The site posed a mixed chemical problem: a small hydrophobic patch lay among arginines and lysines, so an antibody had to cover nonpolar surface while accommodating the positive charges around it. The target was a ferrous iron transporter FeoA-like domain-containing protein from Erysipelotrichaceae, and the binder was an antibody Fv. All structures and outcomes here were predicted by a model, and none was measured experimentally.

Target sequence: MPLIFVKPLENCVITKIRGQDKDLKHLRSLGLIERTPVRVLQSCRRNMIIEIRSSRLALDSRLAKRIEVELTD

Starting Fv: VH: EVQLVQSGAEVKKPGSSVKVSCKASGYTFTDTYIHWVRQAPGQGLEWIGEINPSDGETNYNQKFKDRATLTVDKSTSTAYMELSSLRSEDTAVYYCARVPDEDDYYFGFDIWGQGTLVTVSS VL: DIQMTQSPSSVSASVGDRVTITCKASQGIRIALAWYQQKPGKSPKLLIYAGNNLASGVPSRFSDSGSGTDFTLTISSLQPEDFATYFCQQFYSSTRTFGGGTKVEIK

Modelled complex:
């Protein structure tokens, strides 16, 4: 499912990143790649705050829609 | 005008293969994923798989994984779906569809091809 | 795979009627659901996706409610052009699945 639908405090793993080469390059530079564990800390209308490798990242909702995940609990 | 135009109807024998084409126009072909969906006569819709035209990456419904092959030709903006080892239950209308990339509508199939009837009979 | 169960399989209605169609998922899917309209001999048309977002050109008489497992498509005042078959589709999992469809027929 798209990351934008993950609830706060849920854990997931990235399964696919959708989009064009420049969007993929940008997301990869942020450490958002396939098989990467992600925890959603906060979800707002236009963005979300995620935890990745113990770092916090603010993610625009447009980019969060491009990231497919599976819940891991 | 954004369009997906599919190849014409086909009649096939059991055990053969079919390759349906889907030509995109009116947008940048590599911007969006192409999905394939089929509909048996009088039945519901069944998702076959998807392909990213930019790099050829595919994802298949497990039911079709051994028989379906999705490909693209970027030079002609055309996607292809090949289904092998055909049986009578594969008789259906086969659709290609896209997910838009320019707006927040990535989750719905906003443009569909006209459909291609594939009939499998002895 | 996530099974999508639609009910009813068909409904007879008159112009001006309020029509409701339900879709149940075999597991929670959040709001990861789309609705399509299909007329005989035509390709499906996207109506609604992801928590009541109307696709371009879709009249406001169409609405969606629900989350998790239970979803409802509502046509507030049925028009002649609304006689069609309606499908739900989940995109929560990588394998997309569709409901069996609901045919809306003239009474």
């Amino acid at each position: 499912m798209p990351l934008i639908f993950v609830k706060p405090l849920e854990n997931c793993v990235i399964t696919k990143i959708r989009g064009q080469d420049k969007d993929l390059k940008h997301l990869r530079s942020l450490g958002l790649i396939e098989r990467t564990p992600v925890r959603v800390l906060q979800s707002c209308r236009r963005n979300m705050i995620i935890e990745i490798r113990s770092s916090r990242l603010a993610l625009d909702s447009r980019l969060a829609k491009r990231i497919e995940v599976e819940l891991t609990d | 005008e954004v369009q997906l135009v599919q190849s014409g109807a086909e009649v096939k024998k059991p055990g053969s293969s079919v390759k349906v084409s889907c030509k995109a126009s009116g947008y940048t072909f590599t911007d969006t994923y192409i999905h394939w969906v089929r509909q048996a006569p009088g039945q519901g819709l069944e998702w076959i798989g998807e392909i990213n035209p930019s790099d050829g990456e595919t994802n298949y419904n497990q039911k079709f994984k051994d028989r379906a092959t999705l490909t693209v030709d970027k030079s002609t903006s055309t996607a292809y779906m090949e289904l092998s080892s055909l049986r009578s239950e594969d008789t259906a209308v086969y659709y290609c569809a896209r997910v838009p990339d320019e707006d927040d509508y990535y989750f719905g199939f906003d443009i569909w091809g006209q459909g291609t009837l594939v009939t499998v009979s002895s | 795979d996530i099974q999508m169960t639609q009910s009813p399989s068909s409904v007879s209605a008159s112009v001006g009627d309020r029509v409701t169609i339900t879709c149940k998922a075999s597991q929670g899917i959040r709001i990861a659901l789309a609705w399509y309209q299909q007329k005989p001999g035509k390709s499906p048309k996207l109506l609604i996706y992801a928590g009541n977002n109307l696709a371009s050109g879709v009249p406001s008489r169409f609405s969606d409610s629900g989350s998790g497992t239970d979803f409802t498509l509502t046509i507030s005042s049925l028009q002649p052009e609304d006689f069609a078959t309606y499908f739900c589709q989940q995109f929560y999992s990588s394998t997309r699945t569709f409901g069996g469809g609901t045919k809306v027929e003239i009474k």

Residues were numbered sequentially along each chain, without an antibody numbering scheme. The prefixes H: and L: mark the binder's heavy and light chains, and unprefixed residues belong to the target. Each step was compared with the parent sequence, the best design up to that point.

## Step 1: H:Asp101Gln

H:Asp101, in CDR-H3, formed a salt bridge with Arg66. Replacing it with glutamine left predicted binding about the same, and the parent sequence stayed. The neutral amide only grazed Arg62, which suggested that the lost bridge had contributed little on balance.

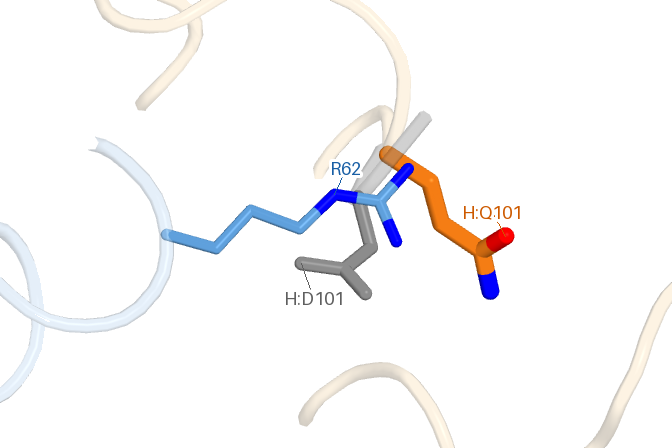
H:Asp101Gln near Arg62, with the old binder overlaid on the new pose, the old side chain gray, the new one orange and target residues blue. The close-ups each come from a single predicted structure, whose polar contacts are dashed; a bond that most other predictions lack is treated as absent in the text.

## Step 2: H:Asp104Pro

Further along CDR-H3, H:Asp104 made only marginal contact with Lys65. Proline was predicted to improve binding and entered the parent sequence. Its ring rested against Ser61 and Arg62, while H:Pro100 gained a backbone hydrogen bond to Lys65 and H:Asp103 a salt bridge with Arg45. Proline restricts the backbone, so it may have held the loop in a shape that suited its neighbors too.

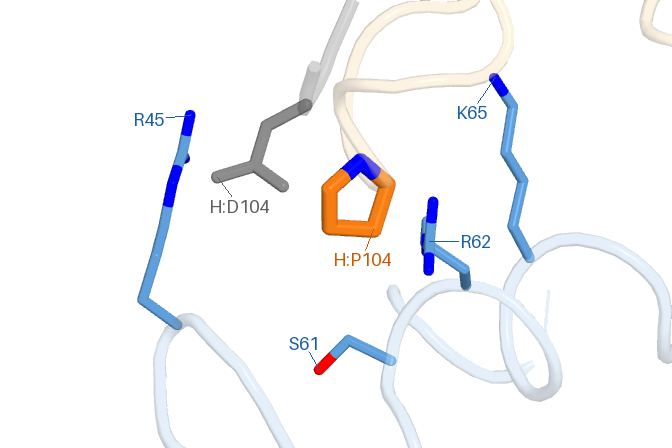
H:Asp104Pro with Arg45, Ser61, Arg62 and Lys65.

## Step 3: L:Ala32Ile

In this parent sequence, L:Ala32 of CDR-L1 had no consistent contact with the target. Computed binding hardly moved with isoleucine, which was not kept. The larger side chain reached Met1 and Phe5, but L:Ile31 lost Phe5, several heavy-chain contacts changed, and L:Arg96 came near the like-charged Arg18. The gains and losses may have cancelled.

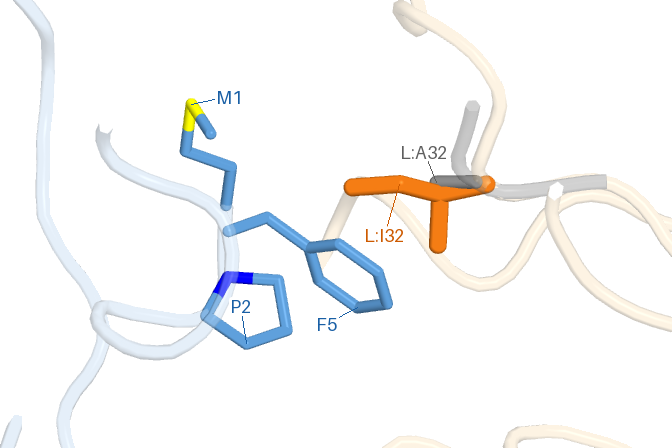
L:Ala32Ile beside Met1, Pro2 and Phe5.

## Step 4: H:Tyr105Asp

H:Tyr105 in CDR-H3 lay against Ile4, Phe5 and Arg45. The aspartate variant was predicted to bind worse and was dropped. It formed a salt bridge with Arg45 but gave up the packing, and H:Glu57 lost its hydrogen bond to the Gly19 backbone. A charge pair apparently could not replace a ring covering the hydrophobic patch.

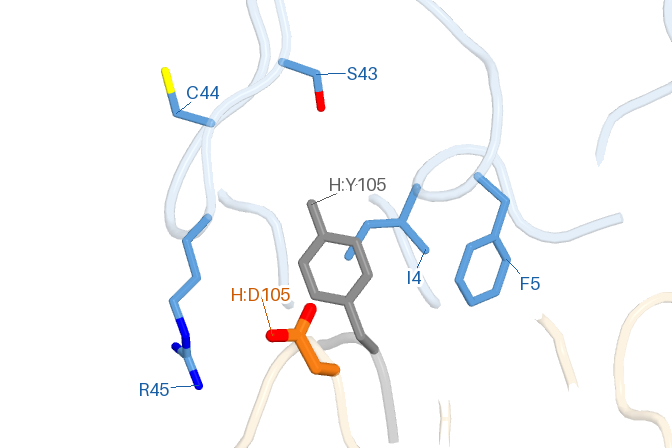
H:Tyr105Asp with Ile4, Phe5 and Arg45.

## Step 5: L:Tyr92Trp

L:Tyr92 in CDR-L3 leaned on Met1. Tryptophan made no clear difference to predicted binding, so tyrosine stayed. The indole met the same methionine, and its extra surface seemed to find nothing more to cover.

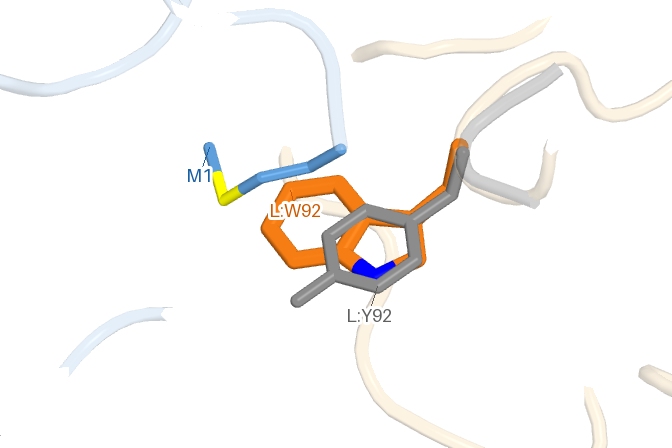
L:Tyr92Trp next to Met1.

## Step 6: L:Arg30Tyr

L:Arg30 in CDR-L1 touched Met1, hydrogen-bonded to the Phe5 backbone and formed a salt bridge with Glu10. Computed binding went down with tyrosine, and arginine was retained. The ring settled against Phe5 and Lys7 but reproduced neither polar interaction, which probably explained the loss. The bond from H:Glu57 to Gly19 also disappeared.

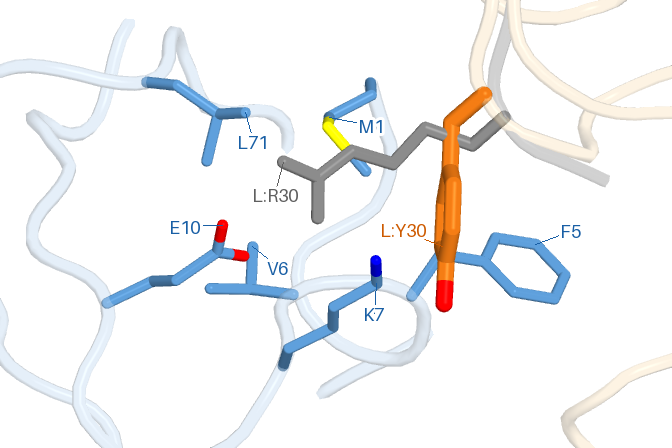
L:Arg30Tyr among Met1, Phe5, Lys7 and Glu10.

## Step 7: H:Pro104Tyr

The proline introduced at H:104 sat against Ser61 and Arg62. Exchanging it for tyrosine was predicted to impair binding, so proline remained. Tyrosine found no stable partner, H:Tyr105 came away from Ile4 and Arg45, and H:Asp101 lost Arg66. These wider changes fitted the idea that proline organized the loop.

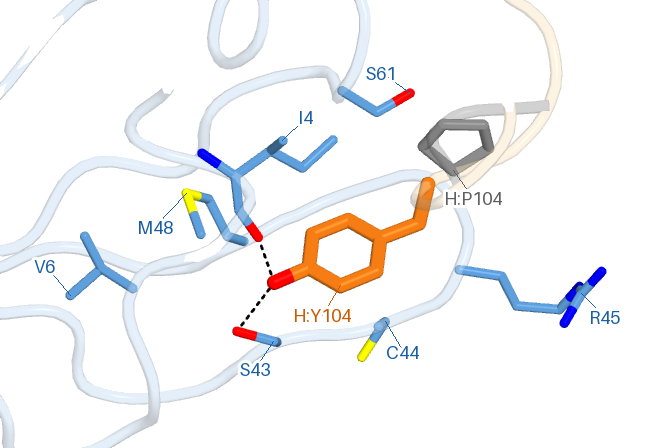
H:Pro104Tyr with Ile4, Arg45 and Ser61 among the surrounding residues.

## Step 8: L:Arg30Phe

Phenylalanine replaced the arginine that linked CDR-L1 to Met1, the Phe5 backbone and Glu10. The result was a large predicted loss, and the mutation was discarded. The new ring contacted only Phe5, and CDR-H2 contacts rearranged around Gly19 and Gln20. Both aromatic replacements pointed to a need for arginine's charge and hydrogen bonding, although the contacts did not clearly show why phenylalanine cost more.

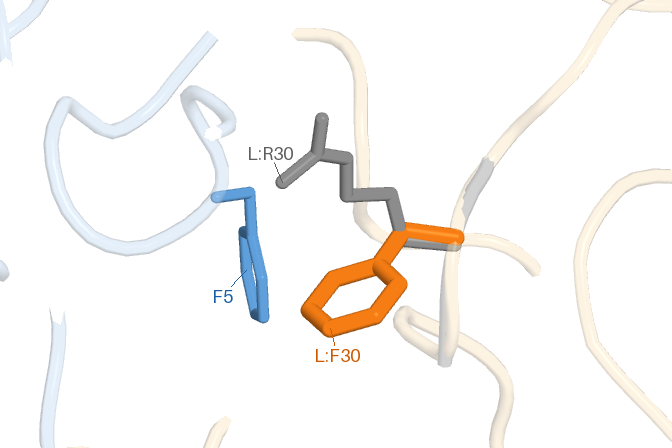
L:Arg30Phe beside Phe5.

## Step 9: H:Asp101Gln

This mutation recurred with proline now at H:104, where H:Asp101 still paired with Arg66. Predicted binding was again essentially unchanged, and aspartate stayed. Glutamine brushed Arg62, Lys65 and Arg66, while H:Tyr105 lost contact with Phe5. The salt bridge looked dispensable in both backgrounds, perhaps because pairing charges also costs them favorable contact with water.

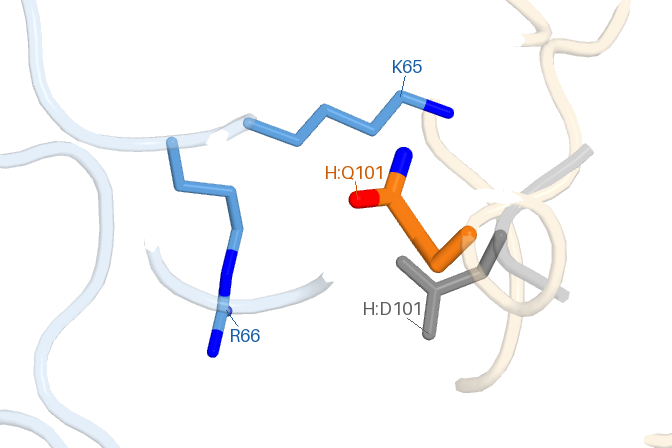
H:Asp101Gln near Lys65 and Arg66.

## Step 10: H:Tyr33Asp

H:Tyr33 in CDR-H1 rested on Arg18 and hydrogen-bonded to the Gly19 backbone. The aspartate variant was predicted to bind about as well and was not carried forward. It formed a salt bridge with Arg66 instead, apparently an even trade for the tyrosine's contacts.

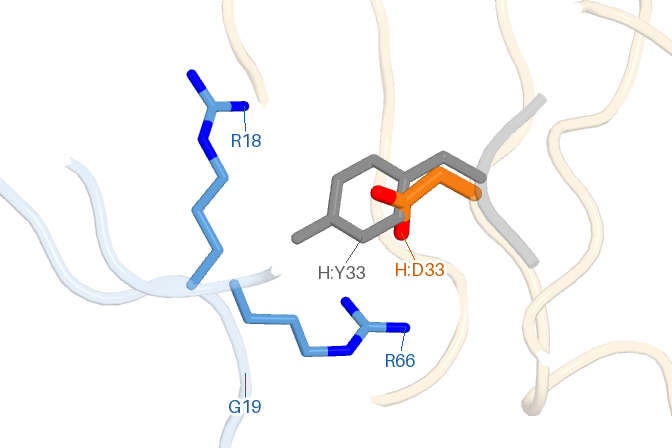
H:Tyr33Asp with Arg18, Gly19 and Arg66.

## Step 11: L:Phe91Leu

The ring of L:Phe91 in CDR-L3 met Phe5. Leucine was predicted to diminish binding and was set aside. Though still hydrophobic, it scarcely reached Phe5, suggesting that this position needed the length or flat face of the aromatic side chain.

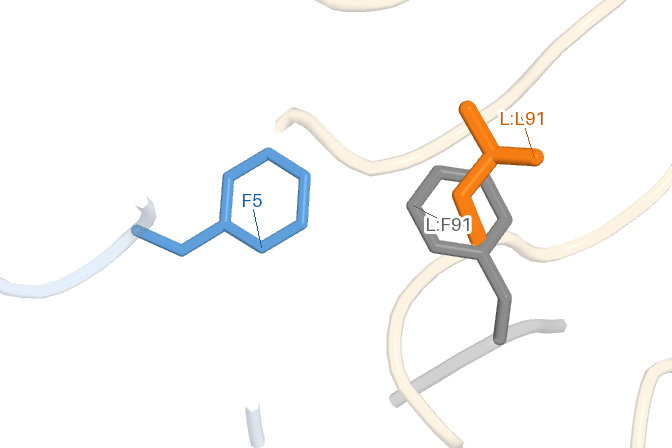
L:Phe91Leu next to Phe5.

## Step 12: L:Tyr92Phe

This mutation removed the hydroxyl from L:Tyr92, which lay against Met1. Computed binding stayed level, and the parent sequence was unchanged. Phenylalanine kept the Met1 contact, so the hydroxyl appeared unnecessary. Elsewhere, L:Arg30 gained packing against Phe5 and H:Glu57 lost its bond to Gly19.

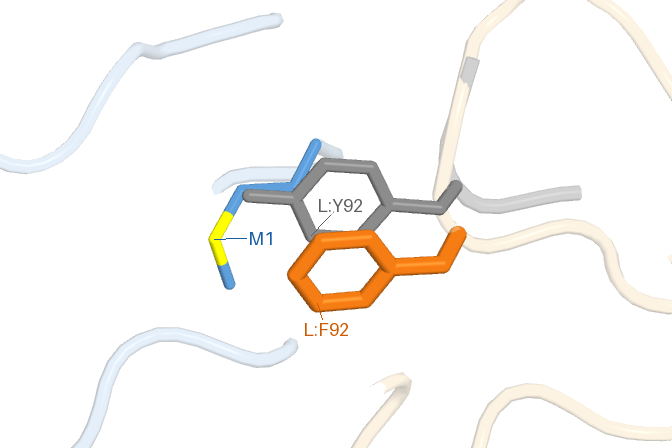
L:Tyr92Phe beside Met1.

## Step 13: H:Asp55Asn

H:Asp55 in CDR-H2 sat against Gln20 and hydrogen-bonded to its backbone. Asparagine brought a predicted gain and joined the parent sequence. It made only light contact with Gly19, Asp21 and Leu24, but H:Asp31 gained a hydrogen bond to Gln20, and H:Asn52 bonded to the Gly19 backbone as H:Glu57 let go. Removing a negative charge near Asp21 may have eased repulsion and allowed the loops to resettle.

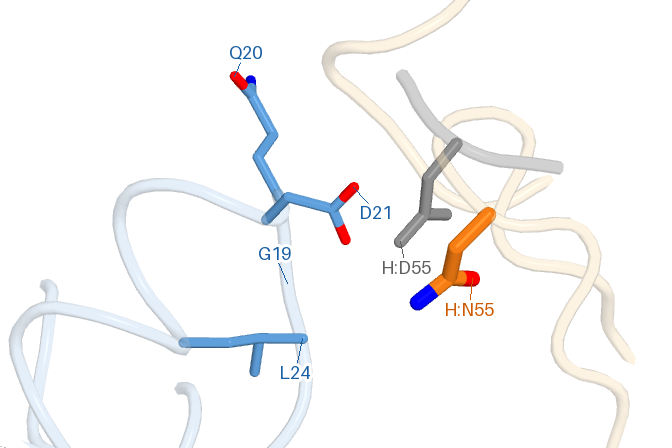
H:Asp55Asn with Gly19, Gln20, Asp21 and Leu24.

## Step 14: H:Glu57Trp

H:Glu57, also in CDR-H2, now only skimmed Lys16. With tryptophan, the Fv was predicted to bind worse, so glutamate was kept. The indole spread over Arg18, Gly19 and Gln20, while H:Asp31 lost its hydrogen bond to Gln20. The added bulk probably disturbed a polar arrangement worth more than the new packing, and losing the charge may also have mattered.

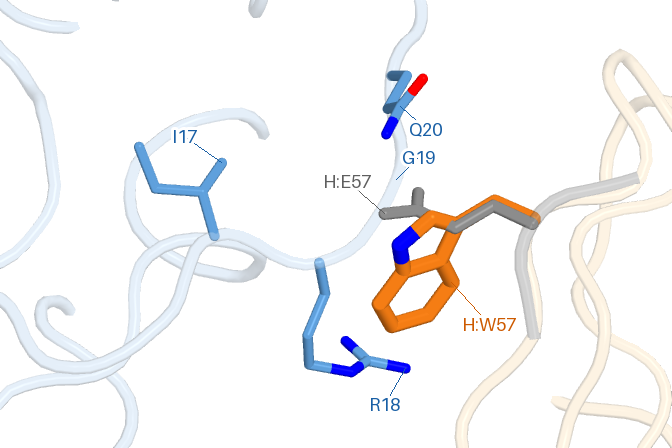
H:Glu57Trp along Ile17, Arg18, Gly19 and Gln20.

## Step 15: L:Tyr92Phe

With asparagine at H:55, L:Tyr92 still contacted Met1 and was again changed to phenylalanine. There was no appreciable predicted gain or loss, and tyrosine remained. The Met1 contact persisted, as it had with every aromatic residue tried here, so the exact ring seemed unimportant.

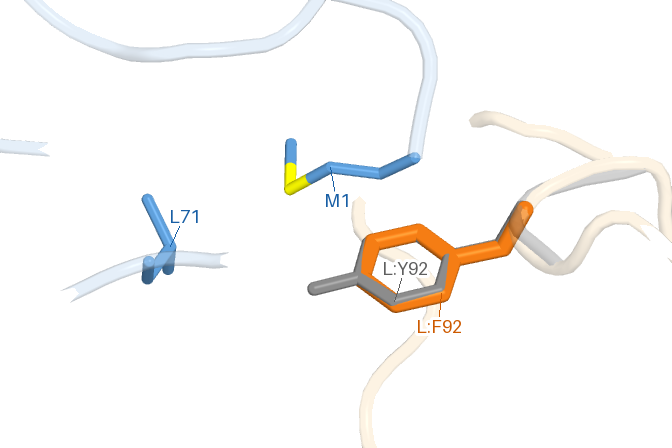
L:Tyr92Phe with Met1 and Leu71.

## Step 16: H:Tyr106Leu

H:Tyr106 in CDR-H3 engaged Lys65 through a backbone hydrogen bond. Leucine was predicted to boost binding and was carried forward. It made the same backbone bond, so the contacts did not explain the gain. One possibility was that a smaller side chain fitted more easily within the antibody's own loop.

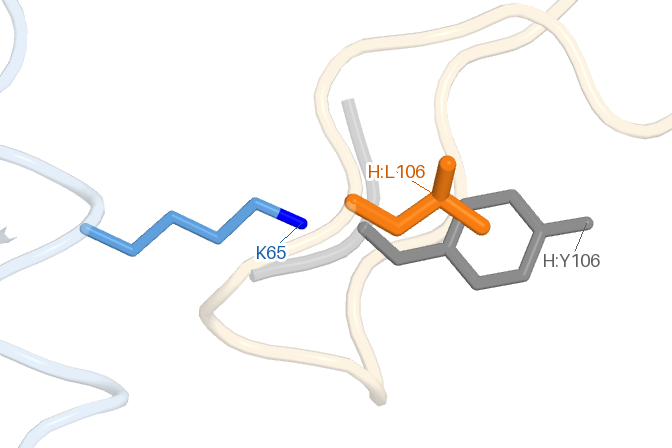
H:Tyr106Leu near Lys65.

## Step 17: H:Phe107Val

The neighboring H:Phe107 nestled among Pro2, Ile4, Phe5 and Lys65. Computed binding went down sharply with valine, and the mutation was rejected. The short side chain retained only Lys65, and L:Arg96 moved close to the like-charged Arg18. Losing contact with the hydrophobic patch was the likeliest cause.

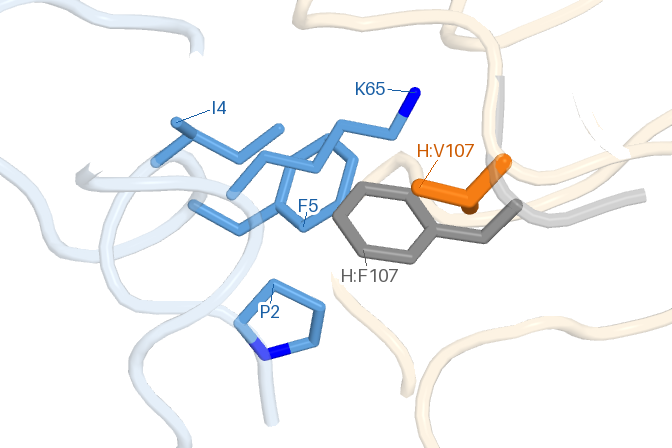
H:Phe107Val with Pro2, Ile4, Phe5 and Lys65.

## The resulting design

The best design overall carried H:Asp55Asn, H:Asp104Pro and H:Tyr106Leu, with the light chain unchanged. It was predicted to bind far better than the starting Fv, although confidence in its modelled interface was moderate.

Final Fv: VH: EVQLVQSGAEVKKPGSSVKVSCKASGYTFTDTYIHWVRQAPGQGLEWIGEINPSNGETNYNQKFKDRATLTVDKSTSTAYMELSSLRSEDTAVYYCARVPDEDPYLFGFDIWGQGTLVTVSS VL: DIQMTQSPSSVSASVGDRVTITCKASQGIRIALAWYQQKPGKSPKLLIYAGNNLASGVPSRFSDSGSGTDFTLTISSLQPEDFATYFCQQFYSSTRTFGGGTKVEIK

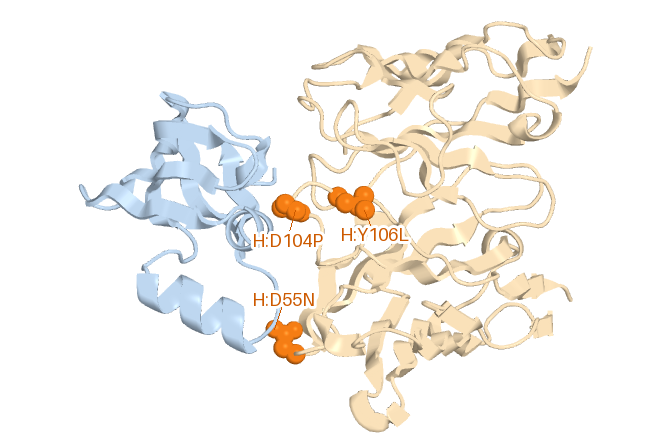
The whole final complex, with the target pale blue, the binder pale orange and the side chains that differ from the start as orange spheres.

The predictions favored aromatic cover for the patch around Ile4 and Phe5, supplied by H:Phe107, H:Tyr105 and L:Phe91. At its edge they favored arginine at L:30, which reached both Glu10 and the Phe5 backbone. They also preferred proline at H:104, probably for loop shape, leucine over tyrosine at H:106, and neutral asparagine over aspartate at H:55, near Asp21. Other positions were more tolerant: L:92 accepted each aromatic residue tried, H:101 accepted glutamine and H:33 accepted aspartate.

The changes to avoid, by these predictions, were smaller aliphatic side chains at H:107 or L:91, aromatic replacements at L:30, and bulky rings at H:104 or H:57. Despite the site's many basic residues, neither added aspartate improved computed binding, and at H:105 a salt bridge was a poor exchange for aromatic packing.